User: The target is ribonuclease VapC: MFLLDTSIWLEMLLAQERADEAERLLRQIEPSRGFMSQFTLYSLGIILFRFQRHDAFLRLIEDVFRSGFGLVKLDVEDMPTVVEAARAFRLDFDDAYQYVAAEKHGLILVSFDADFDRTPRGRRTPAQVLAALAAGGS

The starting minibinder is: MTVEERKREIQDKIFILEGEKNRLQQQIEDIKQEMEEMKAEGELTEEKKDELMRKAGRVYRAKMKTKGLIVQLEKELDAL

Predicted starting complex, target first:
Amino acid sequence: MFLLDTSIWLEMLLAQERADEAERLLRQIEPSRGFMSQFTLYSLGIILFRFQRHDAFLRLIEDVFRSGFGLVKLDVEDMPTVVEAARAFRLDFDDAYQYVAAEKHGLILVSFDADFDRTPRGRRTPAQVLAALAAGGS
Amino acid sequence: MTVEERKREIQDKIFILEGEKNRLQQQIEDIKQEMEEMKAEGELTEEKKDELMRKAGRVYRAKMKTKGLIVQLEKELDAL
């Protein structure tokens, strides 16, 4: 079960490259095993609206959740844990949210952001997940 | 070179890279602002949207690479 953080989605949305590792990852992960945090969904909405790409945001919603990707969130009661993670591992709010969401929901964090390498659980890169899927025959 | 000199050298590199990271983040915000201003002025074409999004993507990749260099240097520092 994988949580794809904001960096995965941004790489795809801003780079617009067909052979991108993020696109291959999304194609190879079984949709029932993939997750987005609610914070990532809202962050992508803010960014895409500022880029005047309301159409891209609608397509993202349709493609991701219609395919079966899950949505996970944190509650107000989780915010002290987010603050603790940010302080302990020198993470910004986005990264701290994603880290705590992955821990709370028992998900493997997938990210391009090396800041997670400061954490005890770390992250997997898209390349690492793709290599593991290929080696295991998925 | 002494251990303390090596530590200082690594710390100086990290300081420079943190500045570069912050500068790259500011460039992303500037691109967003440019997009909004062009729309308000009626100058935002689909071609210009694509151009600015590609530029933002290149800056974002550079920021992620800079973060990776910082974490690598932090690990080297911790190993001394």

Where do they meet?

Reply: Every structure and binding outcome here is computed, with nothing measured. The binder's first helix and the following loop lie against target R50, F51 and Q52. Its second helix runs from there past target L10 and E11 to a charged patch of D95, D113, D115, R90 and R118.

User: Does the binder replacement K39H increase binding, decrease it or leave it unchanged?

Reply: Predicted binding increases, and this mutant becomes the working design. In the first helix, K39 hydrogen-bonds to target Q52, whereas histidine only rests against it. Binder R61 also gains contact with the like-charged target R18. Neither change clearly explains the improvement.

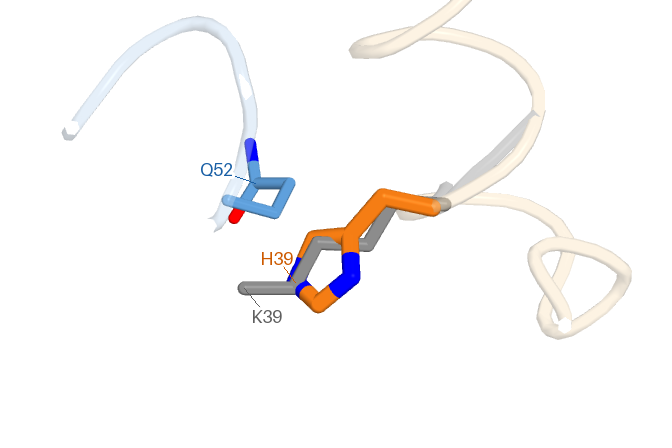
K39H beside target Q52, with the old side chain gray, the new one orange and target residues blue. In every panel, a dashed line is a polar contact in that particular model; a bond that most other predictions lack is treated as absent in the text.

User: How does K67Y affect the thermodynamic favourability of binding?

Reply: It is predicted to fall sharply. In the second helix, K67 forms salt bridges with target D95, D113 and D115. The mutant cannot be placed reliably, plausibly because tyrosine offers this acidic cluster no positive charge.

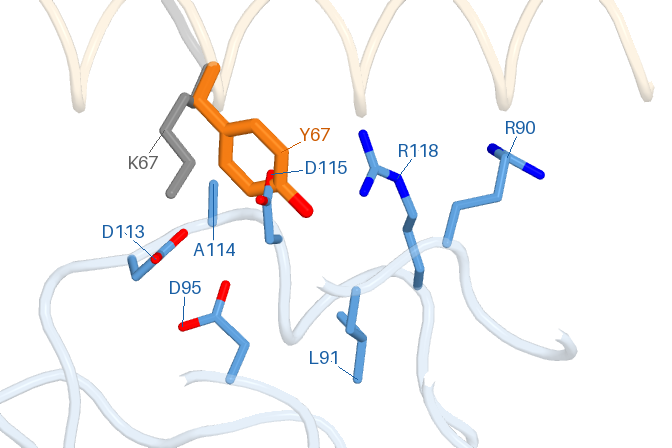
K67Y laid onto the earlier pose, near target D95, D113 and D115.

User: What is expected of K67E relative to the working design?

Reply: Binding is likely much impaired, again with no dependable bound structure. Glutamate would face acidic neighbours that should repel it. Both replacements suggest a need for positive charge, and K67 stays.

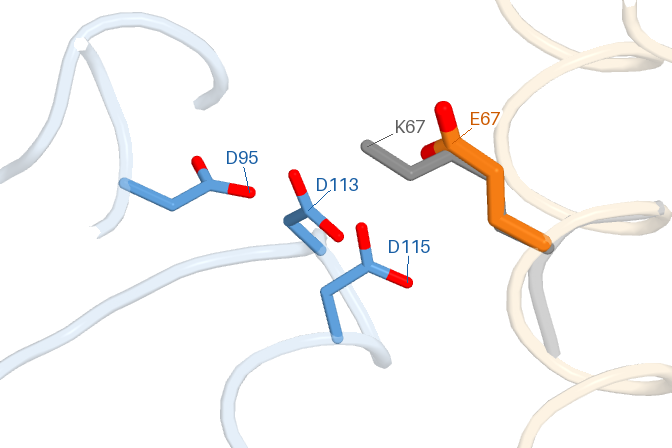
K67E laid onto the earlier pose, with target D95, D113 and D115.

User: What happens when the binder carries Y60E?

Reply: Binding probably deteriorates. Y60, midway along the second helix, lies against target S7 and L10, while glutamate only grazes L10. A charged group presumably suits that leucine poorly. Binder K49 also loses its packing against target Q52, and binder K67 its bridge to target D95.

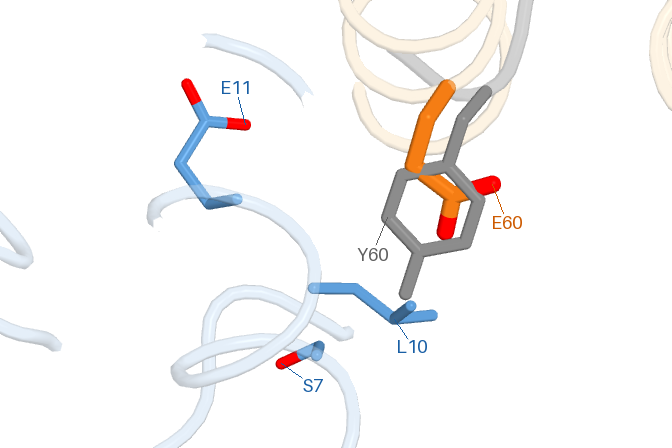
Y60E with target S7, L10 and E11.

User: How would you classify the effect of G57Y?

Reply: Predicted binding is greatly decreased. This second-helix glycine just brushes target L14 and Q16. A bulky ring may not fit there, though the mutant's placement is too uncertain to show a clash.

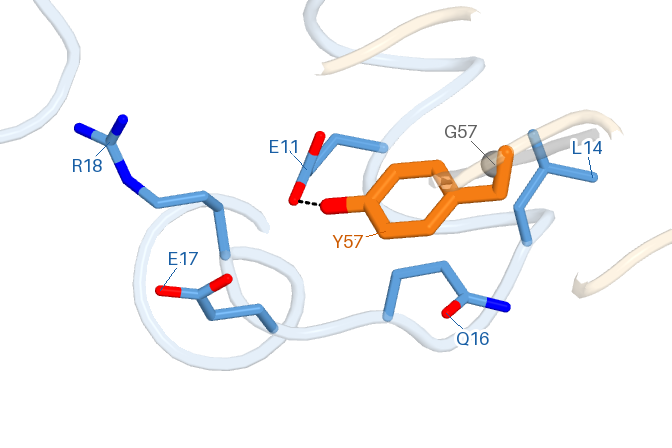
G57Y with target E11, L14, Q16, E17 and R18.

User: Does M53W make binding more or less favourable?

Reply: Computed favourability is about the same, so M53 stays. From the second helix, methionine contacts target F51 and R53. Tryptophan keeps those, adds target L13, L14, I47 and L48, and hydrogen-bonds to the L13 backbone. Binder Y60 also reaches target L14, while binder K67 loses its bridge to target D95. More contact need not make a better design.

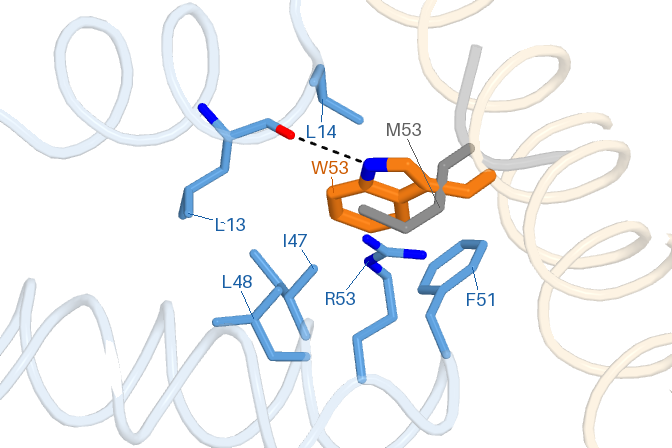
M53W among target L13, L14, I47, L48, F51 and R53.

User: What is the expected outcome of E74D?

Reply: Binding is likely impaired. Late in the second helix, E74 forms salt bridges with target R90 and R118, and so does aspartate. The contacts leave the decline unexplained, although the shorter side chain may make those bridges with poorer geometry.

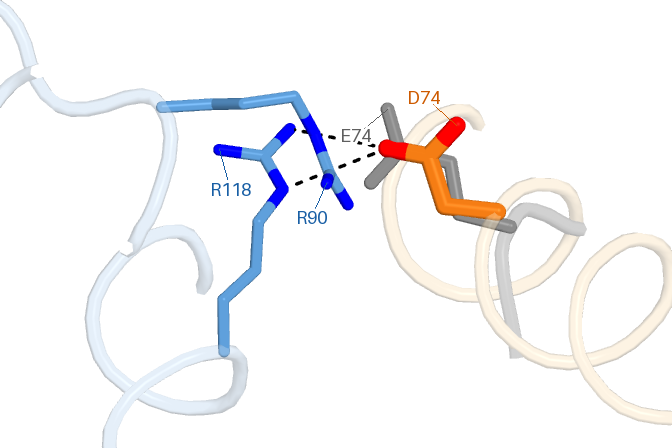
E74D with target R90 and R118.

User: What becomes of binding with V71K?

Reply: It probably deteriorates severely, and no trustworthy arrangement emerges. V71, in the second helix, sits against target R118 in the working design. Lysine would put a long, positive side chain by that arginine, possibly causing repulsion or crowding.

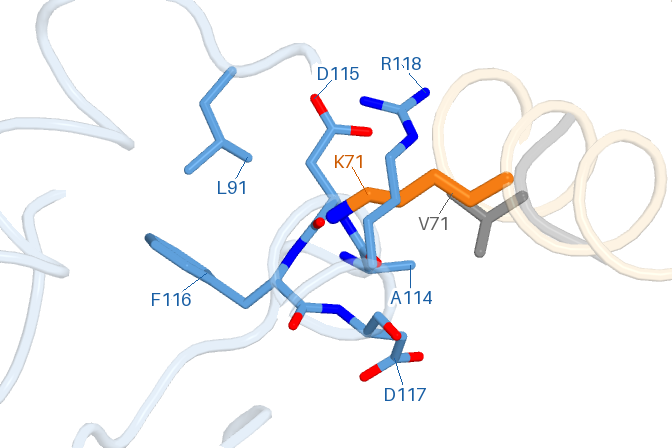
V71K laid onto the earlier pose, near target A114, D115 and R118.

User: Is binding increased, decreased or unchanged by M35S/L44D?

Reply: It is predicted to increase, and both replacements join K39H in the working design. In the first helix, serine keeps methionine's contact with target F51 and adds a hydrogen bond to the target R50 backbone. In the loop, aspartate largely gives up leucine's contact with target Q52.

Binder L52 now meets target F51 and binder M53 meets target L14, though binder K49 approaches the like-charged target R53. The hydrogen bond and new packing may help, but neither replacement can be credited alone.

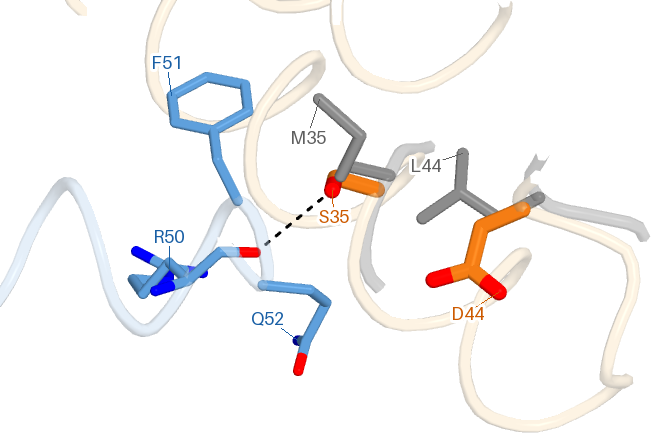
M35S/L44D with target R50, F51 and Q52.

User: How does favourability respond to D50N?

Reply: It is essentially unaffected in the prediction, so D50 stays. This second-helix residue exchanges a salt bridge to target R53 for a hydrogen bond, which may be an adequate substitute. Binder R61 also loses its bridge and packing with target E17.

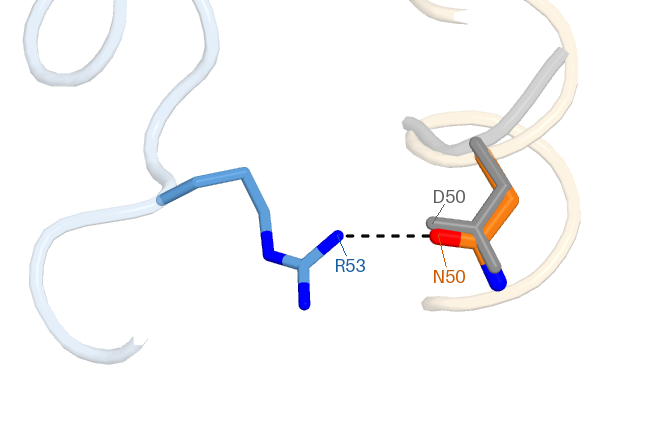
D50N beside target R53.

User: How should Y60L compare with the working design?

Reply: Binding is likely comparable, and Y60 is retained. Leucine loses target S7 but holds on to L10, which glutamate scarcely reaches, suggesting that hydrophobic contact matters here. The bridge from binder K67 to target D95 disappears here too, so its loss alone is unlikely to explain Y60E.

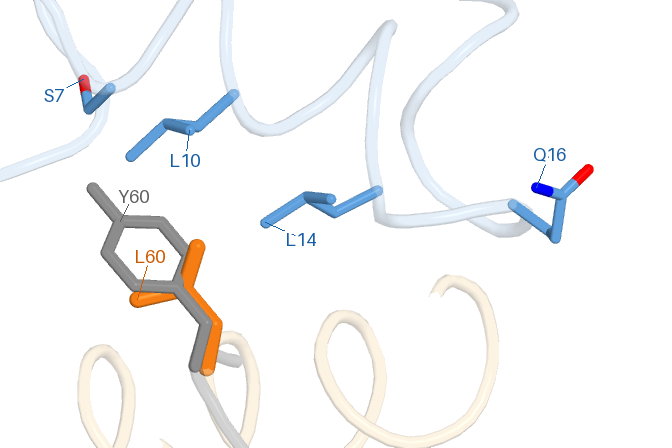
Y60L with target S7, L10, L14 and Q16.

User: What happens to binding with K32M?

Reply: It probably improves, and the working design takes on K32M. In the first helix, lysine lies against target R50 and F51, with its charge near the arginine's. Methionine keeps both contacts without the charge, which plausibly relieves repulsion. Binder R61 meanwhile loses its packing against target E17.

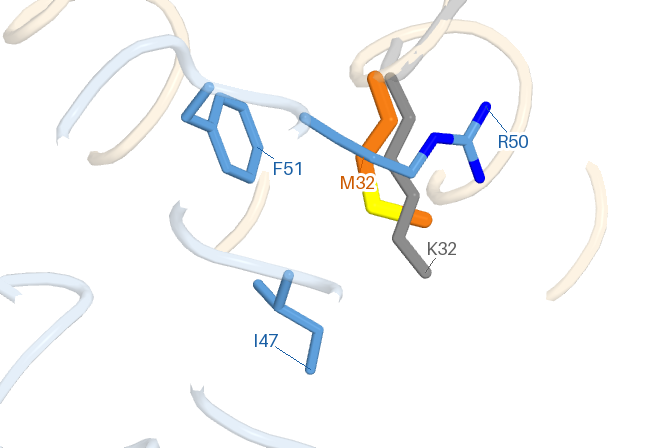
K32M with target I47, R50 and F51.

User: Does G57N raise binding, lower it or leave it alone?

Reply: Predicted binding is about unchanged, and G57 stays. Where glycine skims target L14, asparagine contacts L14 and A15 and hydrogen-bonds to target E11. Binder A56 loses target F51, perhaps offsetting those gains. The position seems to have room for a modest side chain.

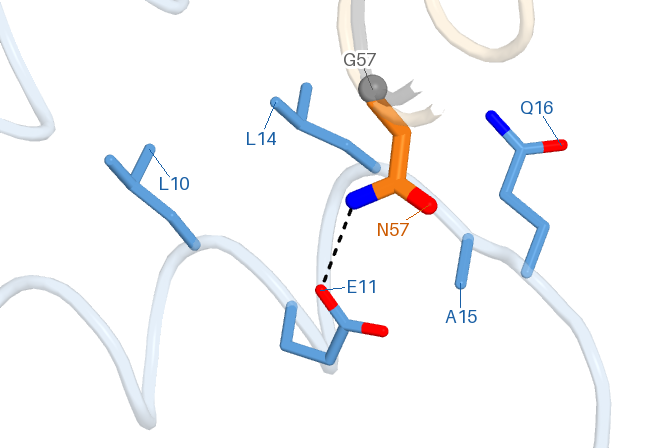
G57N with target E11, L14 and A15.

User: How is favourability affected by M53S?

Reply: It is predicted to hold steady, and M53 is kept. Serine gives up packing against target L14, F51 and R53 but hydrogen-bonds to R53. With tryptophan also neutral, this position appears tolerant of size and polarity.

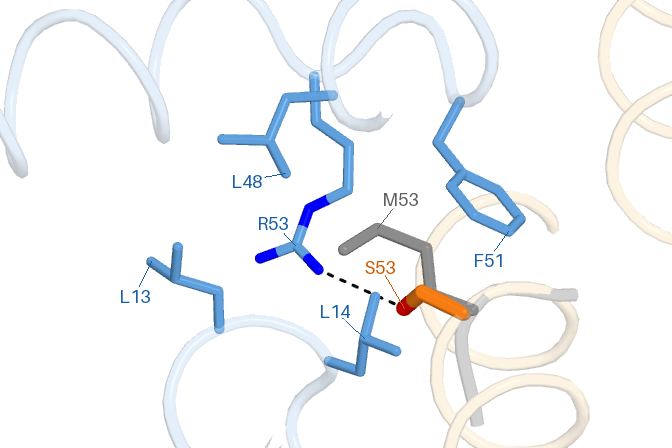
M53S with target L14, F51 and R53.

User: What outcome is expected for G57T/M64K?

Reply: Binding is likely much impaired. Threonine makes fuller contact with target L14 than glycine does. Further along the second helix, M64 rests on target D113, whereas lysine instead forms a salt bridge with target E11. Losing methionine's packing or putting a branched residue in the helix could be costly, but this mutant cannot separate the causes.

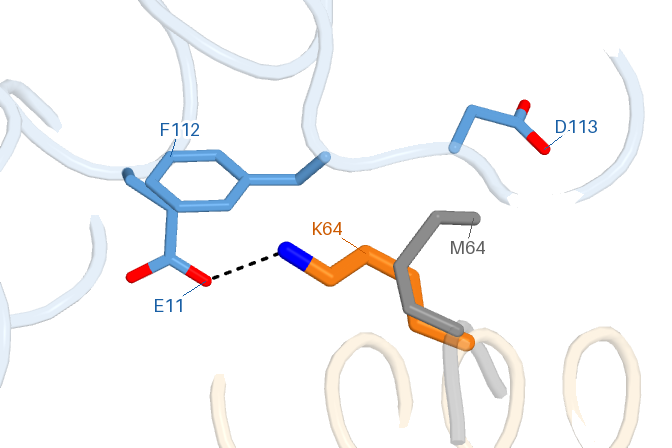
M64K with target E11, F112 and D113.

User: What does R61I do to binding?

Reply: Binding probably stays level, so R61 remains. This second-helix arginine bridges to target E17 but also lies against the positive target R18. Isoleucine simply touches E17, so lost attraction and relieved repulsion may cancel. Binder Y60 gains contact with target E11.

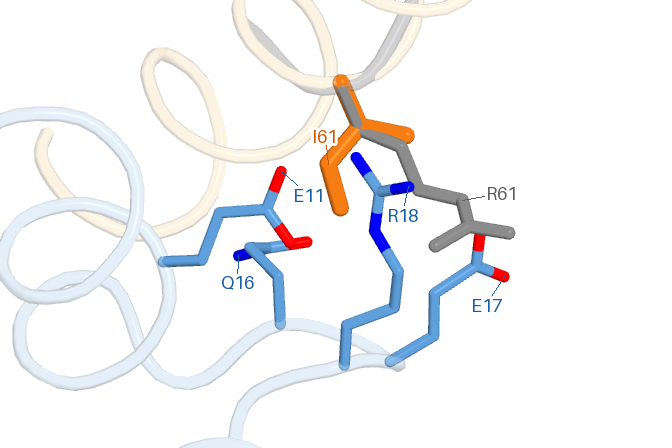
R61I with target E11, Q16, E17 and R18.

User: How would you classify E29G?

Reply: Modelled binding is roughly unchanged, and E29 stays. Glycine removes a first-helix salt bridge to target R50, leaving only a glancing contact. That bridge may be dispensable because binder E36 also pairs with R50.

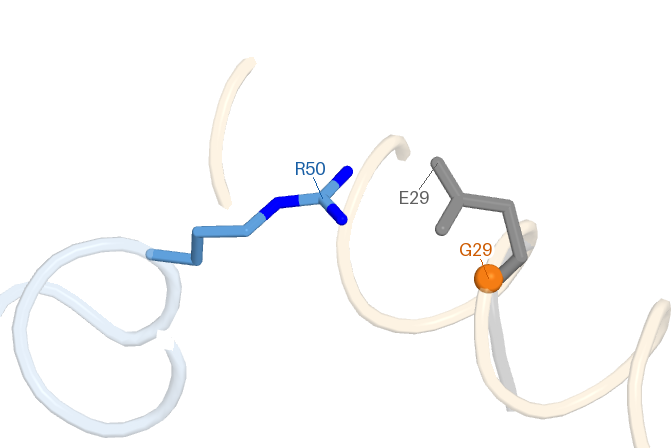
E29G beside target R50.

User: Does Q33E shift the favourability of binding?

Reply: It is expected to be largely unaffected, and Q33 stays. Either residue at this first-helix position hardly reaches target R50, so the added negative charge forms no salt bridge.

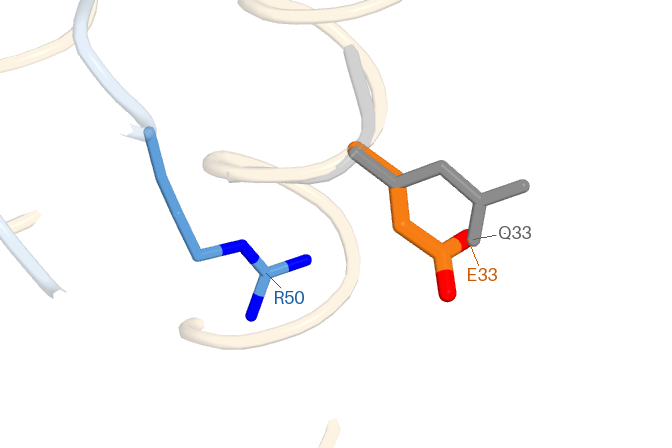
Q33E beside target R50.

User: Which design is best overall?

Reply: The one carrying K32M/M35S/K39H/L44D, which is predicted to bind far better than the start and has a confidently modelled interface.

Its sequence is: MTVEERKREIQDKIFILEGEKNRLQQQIEDIMQESEEMHAEGEDTEEKKDELMRKAGRVYRAKMKTKGLIVQLEKELDAL

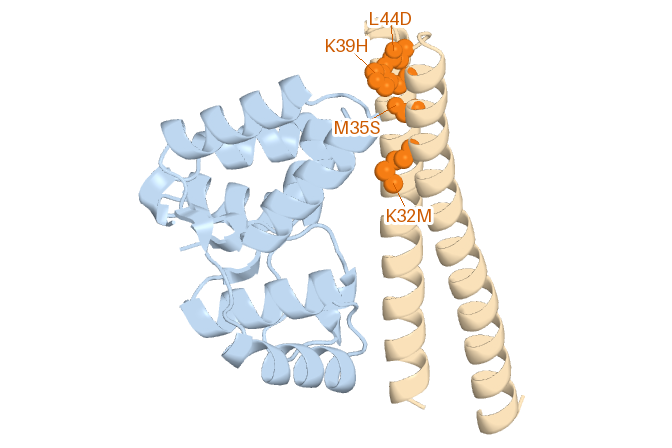
The whole final complex, with the target pale blue, the binder pale orange and side chains that differ from the start as orange spheres.

User: What does this target want from a binder?

Reply: At the charged patch, the predictions favor binder K67 facing target D95, D113 and D115, and glutamate over aspartate at binder position 74, facing target R90 and R118. Between them, they prefer valine to lysine at 71. Binder position 60 suits a hydrophobic side chain, tyrosine or leucine, against target L10.

Around target R50, F51 and Q52, they favor uncharged methionine at binder position 32, histidine at 39, and S35 together with D44. Binder positions 29, 33, 50, 53 and 61 tolerate the replacements tried, without gain.

They argue against removing the binder's positive charge at 67, placing lysine at 71, glutamate at 60 or a bulky ring at 57, and combining G57T with M64K.